Tuning a minibinder against a bacterial four helix bundle protein

The target is a four helix bundle protein from bacteria: MRDIRNYDVFRLADRLALMVYRITVSFPSEEKYGLVSQMRRAALSIPINLAEGAARSGARDFAHFVDMALGSCEEVRCEAHVASELGYMRTADCRQLDSSYEDVSKMLNKLRCKIRNSDPRSGGERRKAEGERRSTASKEEASNGP

The starting minibinder is: MSEETKKLAKKVDKLDEELIEAHMKFVDPDSGDSKKGLQKWKKANKEYTEALEEAQKRLKEEEEEQ

Backbone model:
């Protein structure tokens, strides 16, 4: 996993953060340091946590930052619902954000599983010599075991 | 709003601009050193978040005085 900027989930989170900035422009001015700022902060924290997690050397650290990004996805979805209930956001925009952040969450869950499955301490099967099977979901198809 | 709170709100606005700038520089794959860019982005994010939280606290207190 080399450069986080090439990950589909990072690119989607980046685009969604910019979308949140655009949608919140029309919110009432009294929300500028309230709901507007809260939504923008939650949206931006997703790509920044992914970038920080990818810069760490350990799989547990990376998975931790992915979990923080997952929490921020849920925060944006909750805040979008509040904004829609208050009449600040069109129902169509709320549905688009909710669906898009659900997609990010699904991608993040898959990424978290990949990170944990690649962790040498959690795998524990590096020494399976071929042969027997071994149909583990290892990233290396070195020896097979099955 | 008090003068202290107005100054803090202007600081929050400036830090938001700096945060977006750092974000845009990091996501640009042509920007070069991604570790240095990430550290600037993290710093901008922390400074903005701290200032925003203080501004939100002061604004709530001033609203309750009415």
């Amino acid at each position: 996993m080399r450069d986080i900027r090439n990950y589909d989930v990072f690119r989607l989170a980046d685009r969604l953060a910019l979308m949140v900035y655009r949608i919140t422009v029309s919110f009432p001015s009294e929300e500028k340091y309230g709901l507007v700022s809260q939504m923008r902060r939650a949206a931006l924290s997703i790509p920044i946590n992914l970038a920080e997690g990818a810069a760490r050397s350990g799989a547990r650290d990376f998975a931790h930052f992915v979990d923080m990004a997952l929490g921020s996805c849920e925060e944006v979805r909750c805040e979008a619902h509040v904004a829609s209930e208050l009449g600040y956001m069109r129902t169509a925009d709320c549905r688009q954000l909710d669906s898009s952040y659900e997609d990010v969450s699904k991608m993040l869950n898959k990424l978290r599983c990949k990170i944990r499955n690649s962790d040498p301490r959690s795998g524990g099967e590096r020494r399976k010599a071929e042969g027997e099977r071994r149909s583990t979901a290892s990233k290396e198809e070195a020896s097979n075991g099955p | 709003m008090s003068e202290e709170t107005k100054k803090l709100a202007k600081k929050v606005d400036k830090l938001d601009e700096e945060l977006i700038e750092a974000h845009m520089k990091f996501v640009d794959p042509d920007s070069g050193d991604s570790k240095k860019g990430l550290q600037k982005w993290k710093k901008a994010n922390k400074e903005y978040t701290e200032a925003l939280e203080e501004a939100q606290k002061r604004l709530k207190e001033e609203e309750e005085e009415q």

All structures and binding changes here are computed predictions, not lab measurements.

The first mutant combines A9E, F26Y and L52F, and is predicted to bind the target worse. In the binder's first helix, E9 stays against target Y33 and adds a backbone hydrogen bond, while Y26 keeps the old phenylalanine's contacts with target I4, R5, F10 and A51. In the second helix, F52 trades target Y33 for Q38, and binder N45 and Q56 lose their hydrogen bonds to the target. The larger ring may fit poorly, but any of the three substitutions could be responsible.

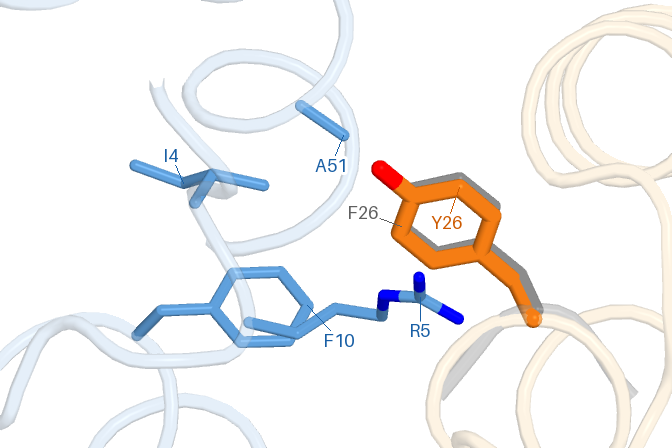
F26Y beside target I4, R5, F10 and A51, with the old side chain in gray, the new one in orange and target residues in blue. Here and below, any dashes link polar atoms that lie close in one sampled model; only those that persist from model to model count as bonds in the text.

On a quick pass, S34M seems neutral for predicted binding. The serine, early in the second helix, only grazes target R5, whereas methionine lies against both D3 and R5. Elsewhere, binder E53 gains a salt bridge to target R41 and binder N45 loses its hydrogen bond to that arginine. The extra contact brings no clear benefit, so the parent sequence, the best design so far, is unchanged.

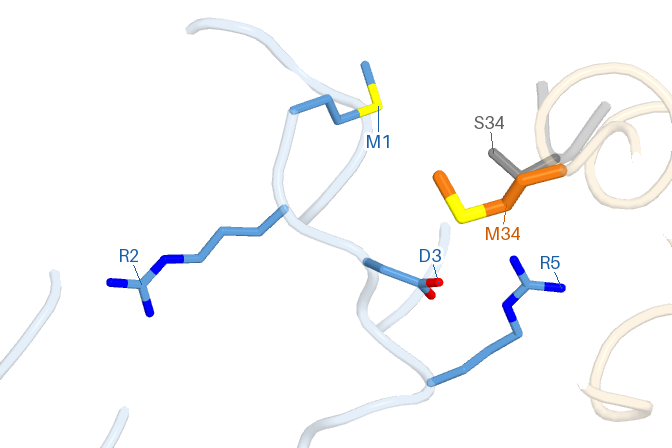
S34M near target M1, R2, D3 and R5.

The predicted binding verdict for T49E is steady. Threonine in the second helix hardly reaches target R41, and the longer glutamate rests against it. Opposite charges look like a natural match, but no salt bridge appears, and binder N45 again loses its hydrogen bond. The threonine stays.

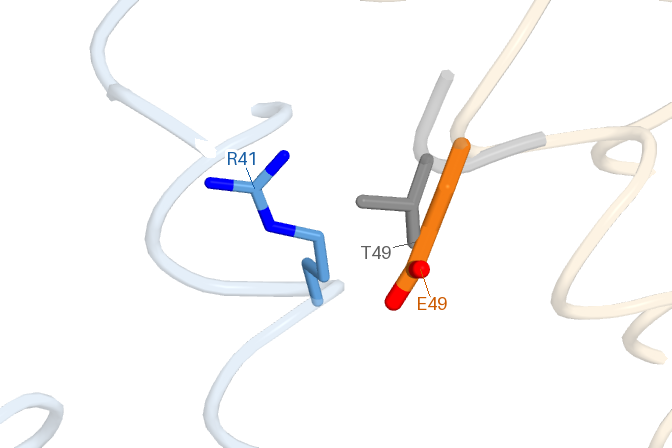
T49E next to target R41.

If D13Y, D16M and F26I are introduced, the prediction is a large impairment. The mutant cannot be placed reliably on the target, so we only know what these first-helix residues did before. D13 formed a salt bridge with target K32 and a hydrogen bond with Y33, D16 hydrogen bonded to target Y21, and F26 sat among target I4, R5, F10 and A51. Removing two carboxylates and an aromatic ring plausibly weakens several anchors at once.

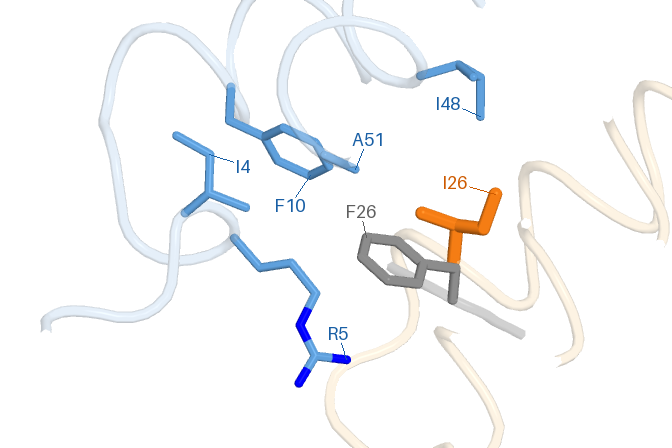
F26I with target I4, R5, F10, I48 and A51.

Next is L19M, which gives a looser predicted binder than the parent sequence. Both side chains touch target L44 from the first helix, but in the mutant binder F26 loses target I4 and the N45 hydrogen bond goes too. Branched leucine may hold this hydrophobic contact more firmly than flexible methionine does.

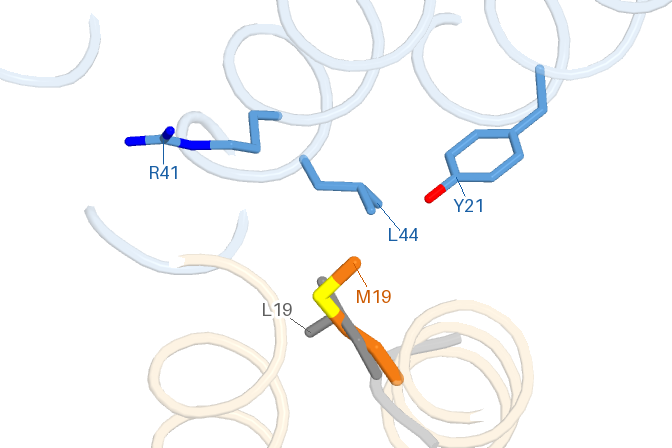
L19M among target Y21, R41 and L44.

Together, D16E, T49Q and L59M make the design bind better in the prediction. E16 keeps the hydrogen bond and contact with target Y21 and, being one carbon longer, also forms a salt bridge with target R40. Q49 settles against target R41, and M59, late in the second helix, takes over leucine's contact with target Y33. The salt bridge is an appealing explanation, though no mutant isolates it. Binder N45 loses its hydrogen bond here as well, so that bond looks dispensable. This mutant becomes the parent sequence.

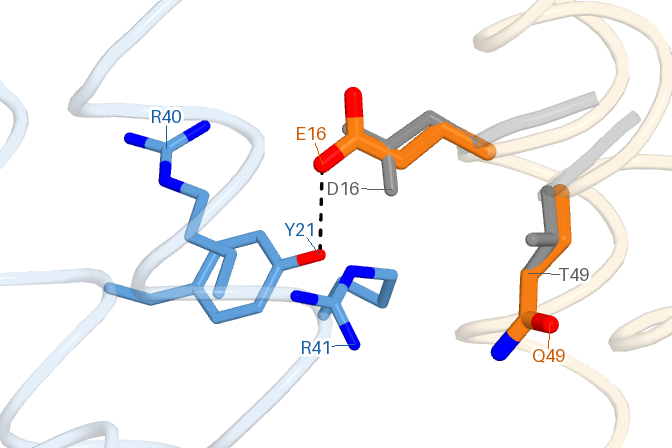
D16E and T49Q with target Y21, R40 and R41.

L52I appears to hurt predicted binding. Isoleucine touches target Y33 and S37 just as leucine does, but its surroundings change. Binder A55 now meets target Y33 and binder Q56 hydrogen bonds to target S37, while binder A9 and D13 lose their hydrogen bonds to Y33 and A9 loses touch with it altogether. Branching closer to the backbone may disturb how the two helices hold that tyrosine. Leucine is kept.

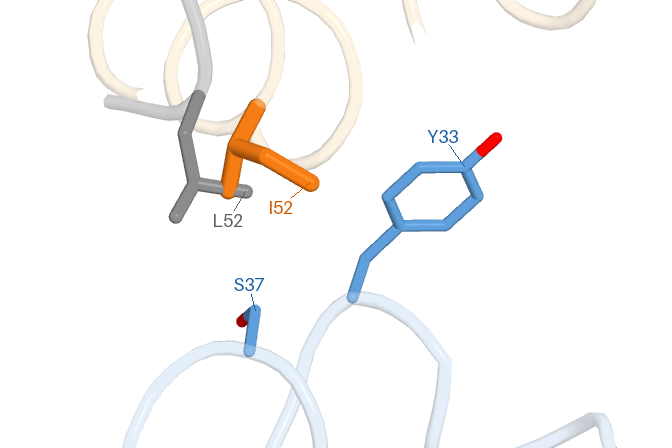
L52I beside target Y33 and S37.

For W41F, the computed verdict is much worsened binding. The tryptophan in the second helix spans target F10, P47 and I48, while phenylalanine reaches only I48. Binder H23 also loses target P47 and picks up L18. Poorer coverage of this hydrophobic patch may contribute, although one substitution cannot show that size alone is the cause. The mutant is dropped.

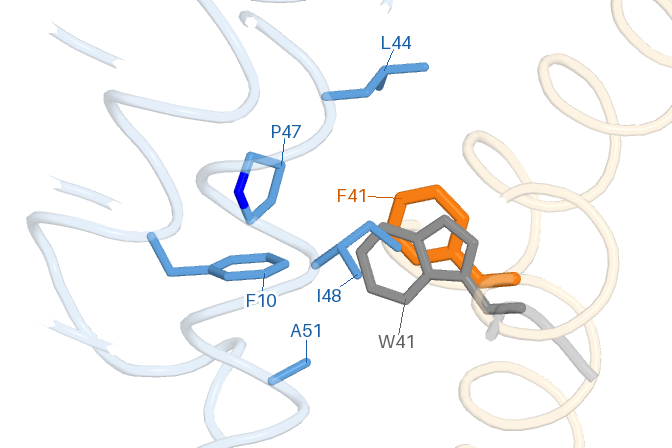
W41F facing target F10, L44, P47, I48 and A51.

Introducing A9Y, E16S and K42M is expected to impair binding badly. Y9 still touches target Y33 but lacks alanine's backbone hydrogen bond. S16 scarcely reaches target Y21, giving up both the hydrogen bond there and the salt bridge to R40. In the second helix, M42 stays against target E52 without lysine's salt bridge or its contact with I48. Binder H23 and M59 also lose target P47 and Y33, respectively. The short serine is a reasonable suspect, but the effects cannot be separated.

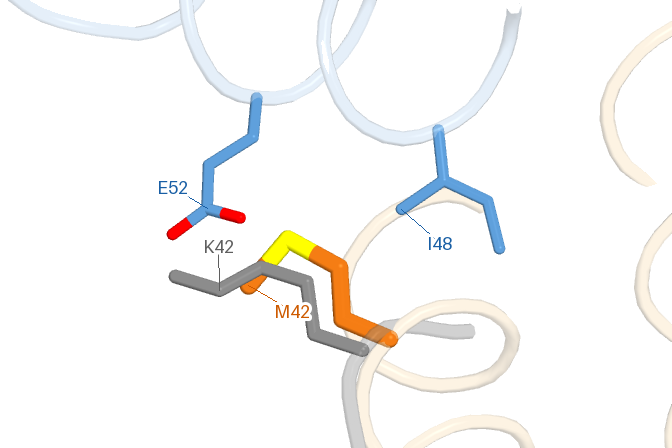
K42M beside target I48 and E52.

With K42L alone, the result is a tighter predicted binder than the parent sequence. Leucine also gives up the salt bridge to target E52 and the contact with I48, while still resting against E52. Binder W41 gains target A51, and binder L52 loses target Y33. These contacts do not fully explain the gain, but an exposed salt bridge is often worth little, and leucine may steady the helix next to the tryptophan. It also makes the lost lysine a less likely cause of the previous drop. K42L joins the parent sequence.

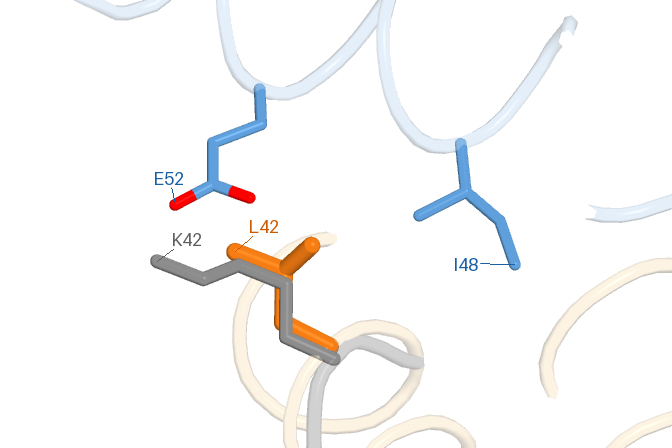
K42L beside target I48 and E52.

A9R leaves the design binding no differently in the prediction. Arginine keeps the contact with target Y33 but not the backbone hydrogen bond, and binder Q56 gains a hydrogen bond to target Q38. There seems to be room for a long side chain here, with no reward for it, so alanine remains.

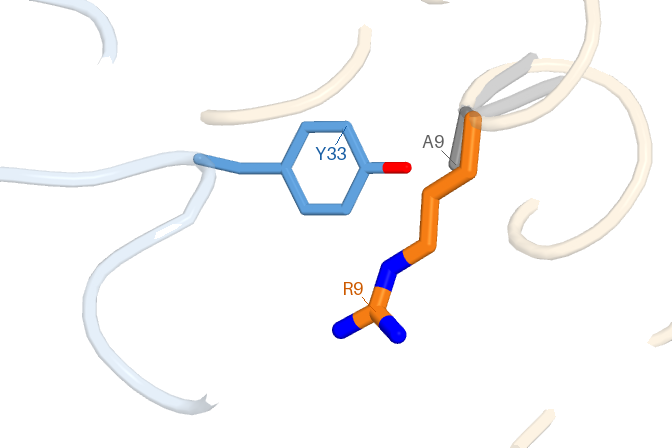
A9R against target Y33.

Q49E also looks neutral for computed binding. Glutamate lies against target R41 as glutamine does, again without a salt bridge, and binder V27 loses contact with target D14. Charge seems to matter little at this position, and the glutamine is retained.

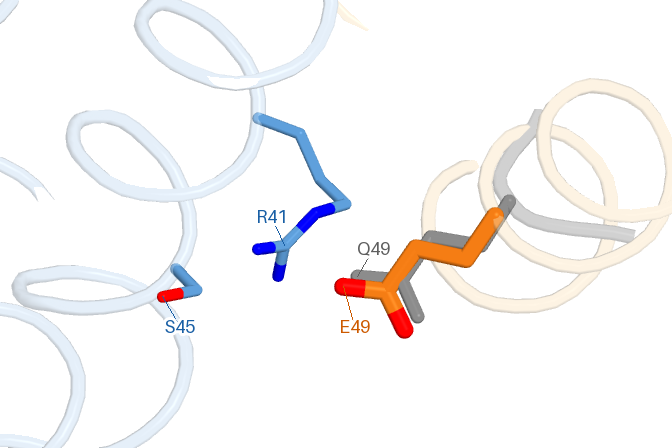
Q49E near target R41 and S45.

Predicted binding holds steady for the combination of A9R, I20L and Q49E. R9 and E49 behave as they did alone. In the first helix, L20 keeps isoleucine's contact with target Y21 and adds L44, while binder H23 loses target P47. Either branched hydrophobic residue appears to suit position 20, and the parent sequence stands.

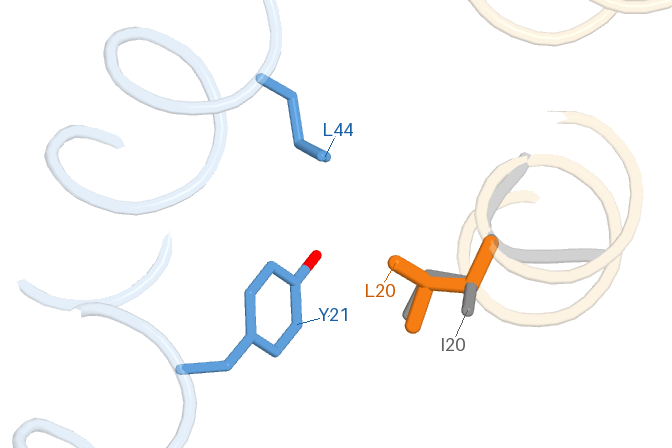
I20L with target Y21 and L44.

If L38I, N45V and Y48N go in together, the expected result is severe impairment. No trustworthy placement on the target emerges. In the parent sequence, L38 touches target A51, N45 touches target I48, and Y48 only brushes target S37 and R41. All three lie in the second helix, and isoleucine, valine and asparagine are all modest helix formers, so the damage could be to the binder's fold as well as its interface.

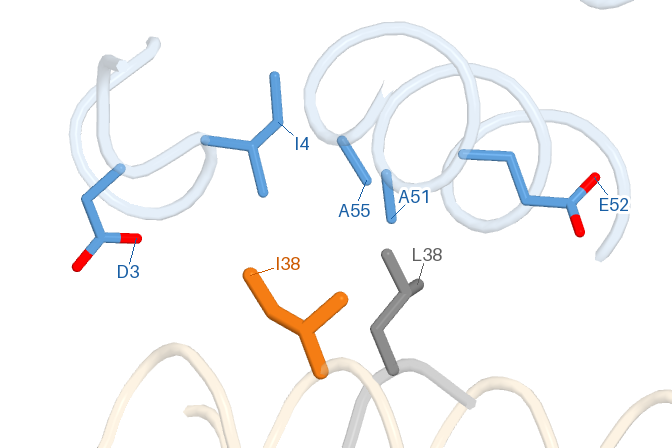
L38I near target D3, I4, A51, E52 and A55.

P29A yields a binder predicted to be about as tight as the parent sequence. The proline, in the loop between the helices, makes only glancing contact with target R5. Alanine gains a backbone hydrogen bond to R5, while binder H23 loses target L44. A more flexible loop might offset the new bond, and the substitution is not carried forward.

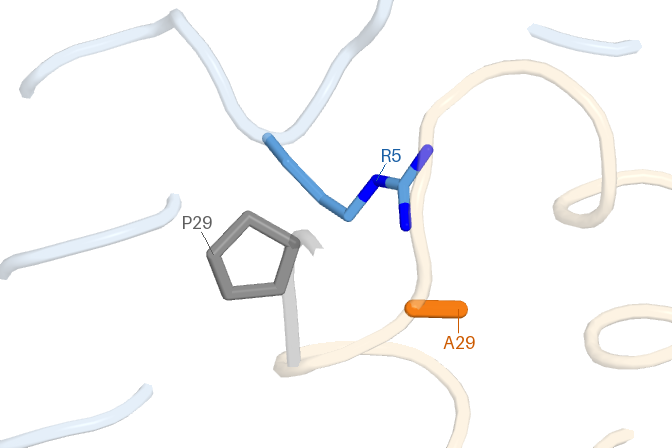
P29A near target R5, with the old binder laid onto the new pose.

Combining A9R, P29A and W41L makes little difference to modelled binding. R9 and A29 repeat their earlier contacts. L41 touches only target I48, giving up tryptophan's contacts with F10, P47 and A51. Binder L52 gains target R41, while binder F26 and V27 lose target I4 and D14, respectively. The contacts do not explain why this is tolerated when W41F, which also kept only I48, was so costly. Leucine may fit better than phenylalanine, or the other substitutions, including the inherited K42L, may compensate. The parent sequence keeps its tryptophan.

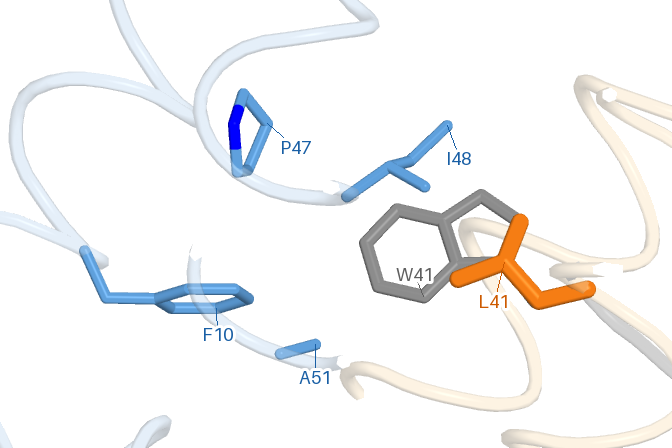
W41L facing target F10, P47, I48 and A51.

The mutant with A9E, I20G and M59F seems to hurt predicted binding. E9 swaps the backbone hydrogen bond to target Y33 for a salt bridge with K32, G20 loses isoleucine's contact with target Y21, and F59 touches Y33 as methionine did. That tyrosine gains contact with binder L52, A55 and Q56 but loses V12 and D13, including the hydrogen bond from D13. Glycine removes a side chain and tends to weaken helices, making it a plausible culprit, though it is not tested alone.

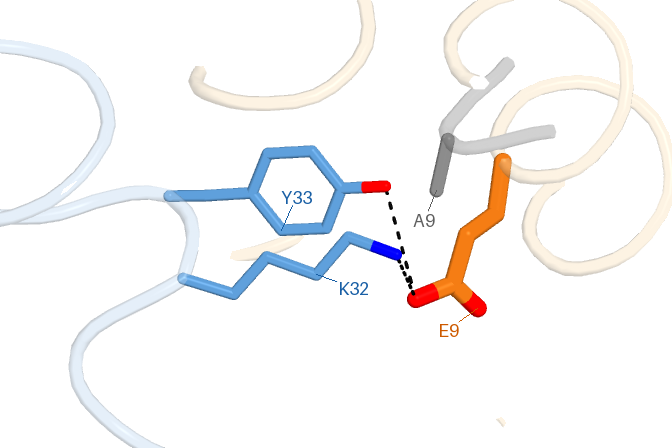
A9E with target K32 and Y33.

The best design overall carries D16E, K42L, T49Q and L59M. It is predicted to bind better than the starting sequence, with a confidently modelled interface: MSEETKKLAKKVDKLEEELIEAHMKFVDPDSGDSKKGLQKWLKANKEYQEALEEAQKRMKEEEEEQ

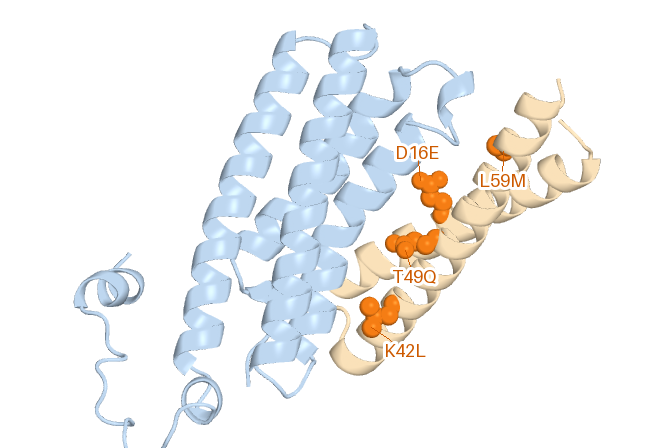
The whole final complex, with the target in pale blue, the binder in pale orange and side chains that differ from the start as orange spheres.

The predictions favor a binder that covers the target's hydrophobic patch around I4, F10, P47, I48 and A51, here with F26, V27, L38 and W41. Tryptophan is the safest choice at binder position 41, where phenylalanine fares badly and leucine is tolerated in one combination. Leucine beats lysine at 42, even opposite target E52. Around target Y21 and L44, the favored residues are leucine at binder position 19 and isoleucine or leucine at 20, with H23 nearby hydrogen bonding to target D14.

The best design also has acids where they can reach polar partners, with D13 at target K32 and Y33, and E16 at target Y21 and R40. Binder A9, V12, Q56 and M59 surround target Y33, and L52 sits against target S37. The predictions argue against isoleucine at 52, methionine at 19, and combinations that strip out those acids or put poor helix formers in the helices. Added contact or charge at binder positions 29, 34 and 49, or arginine at 9, brings no clear predicted gain.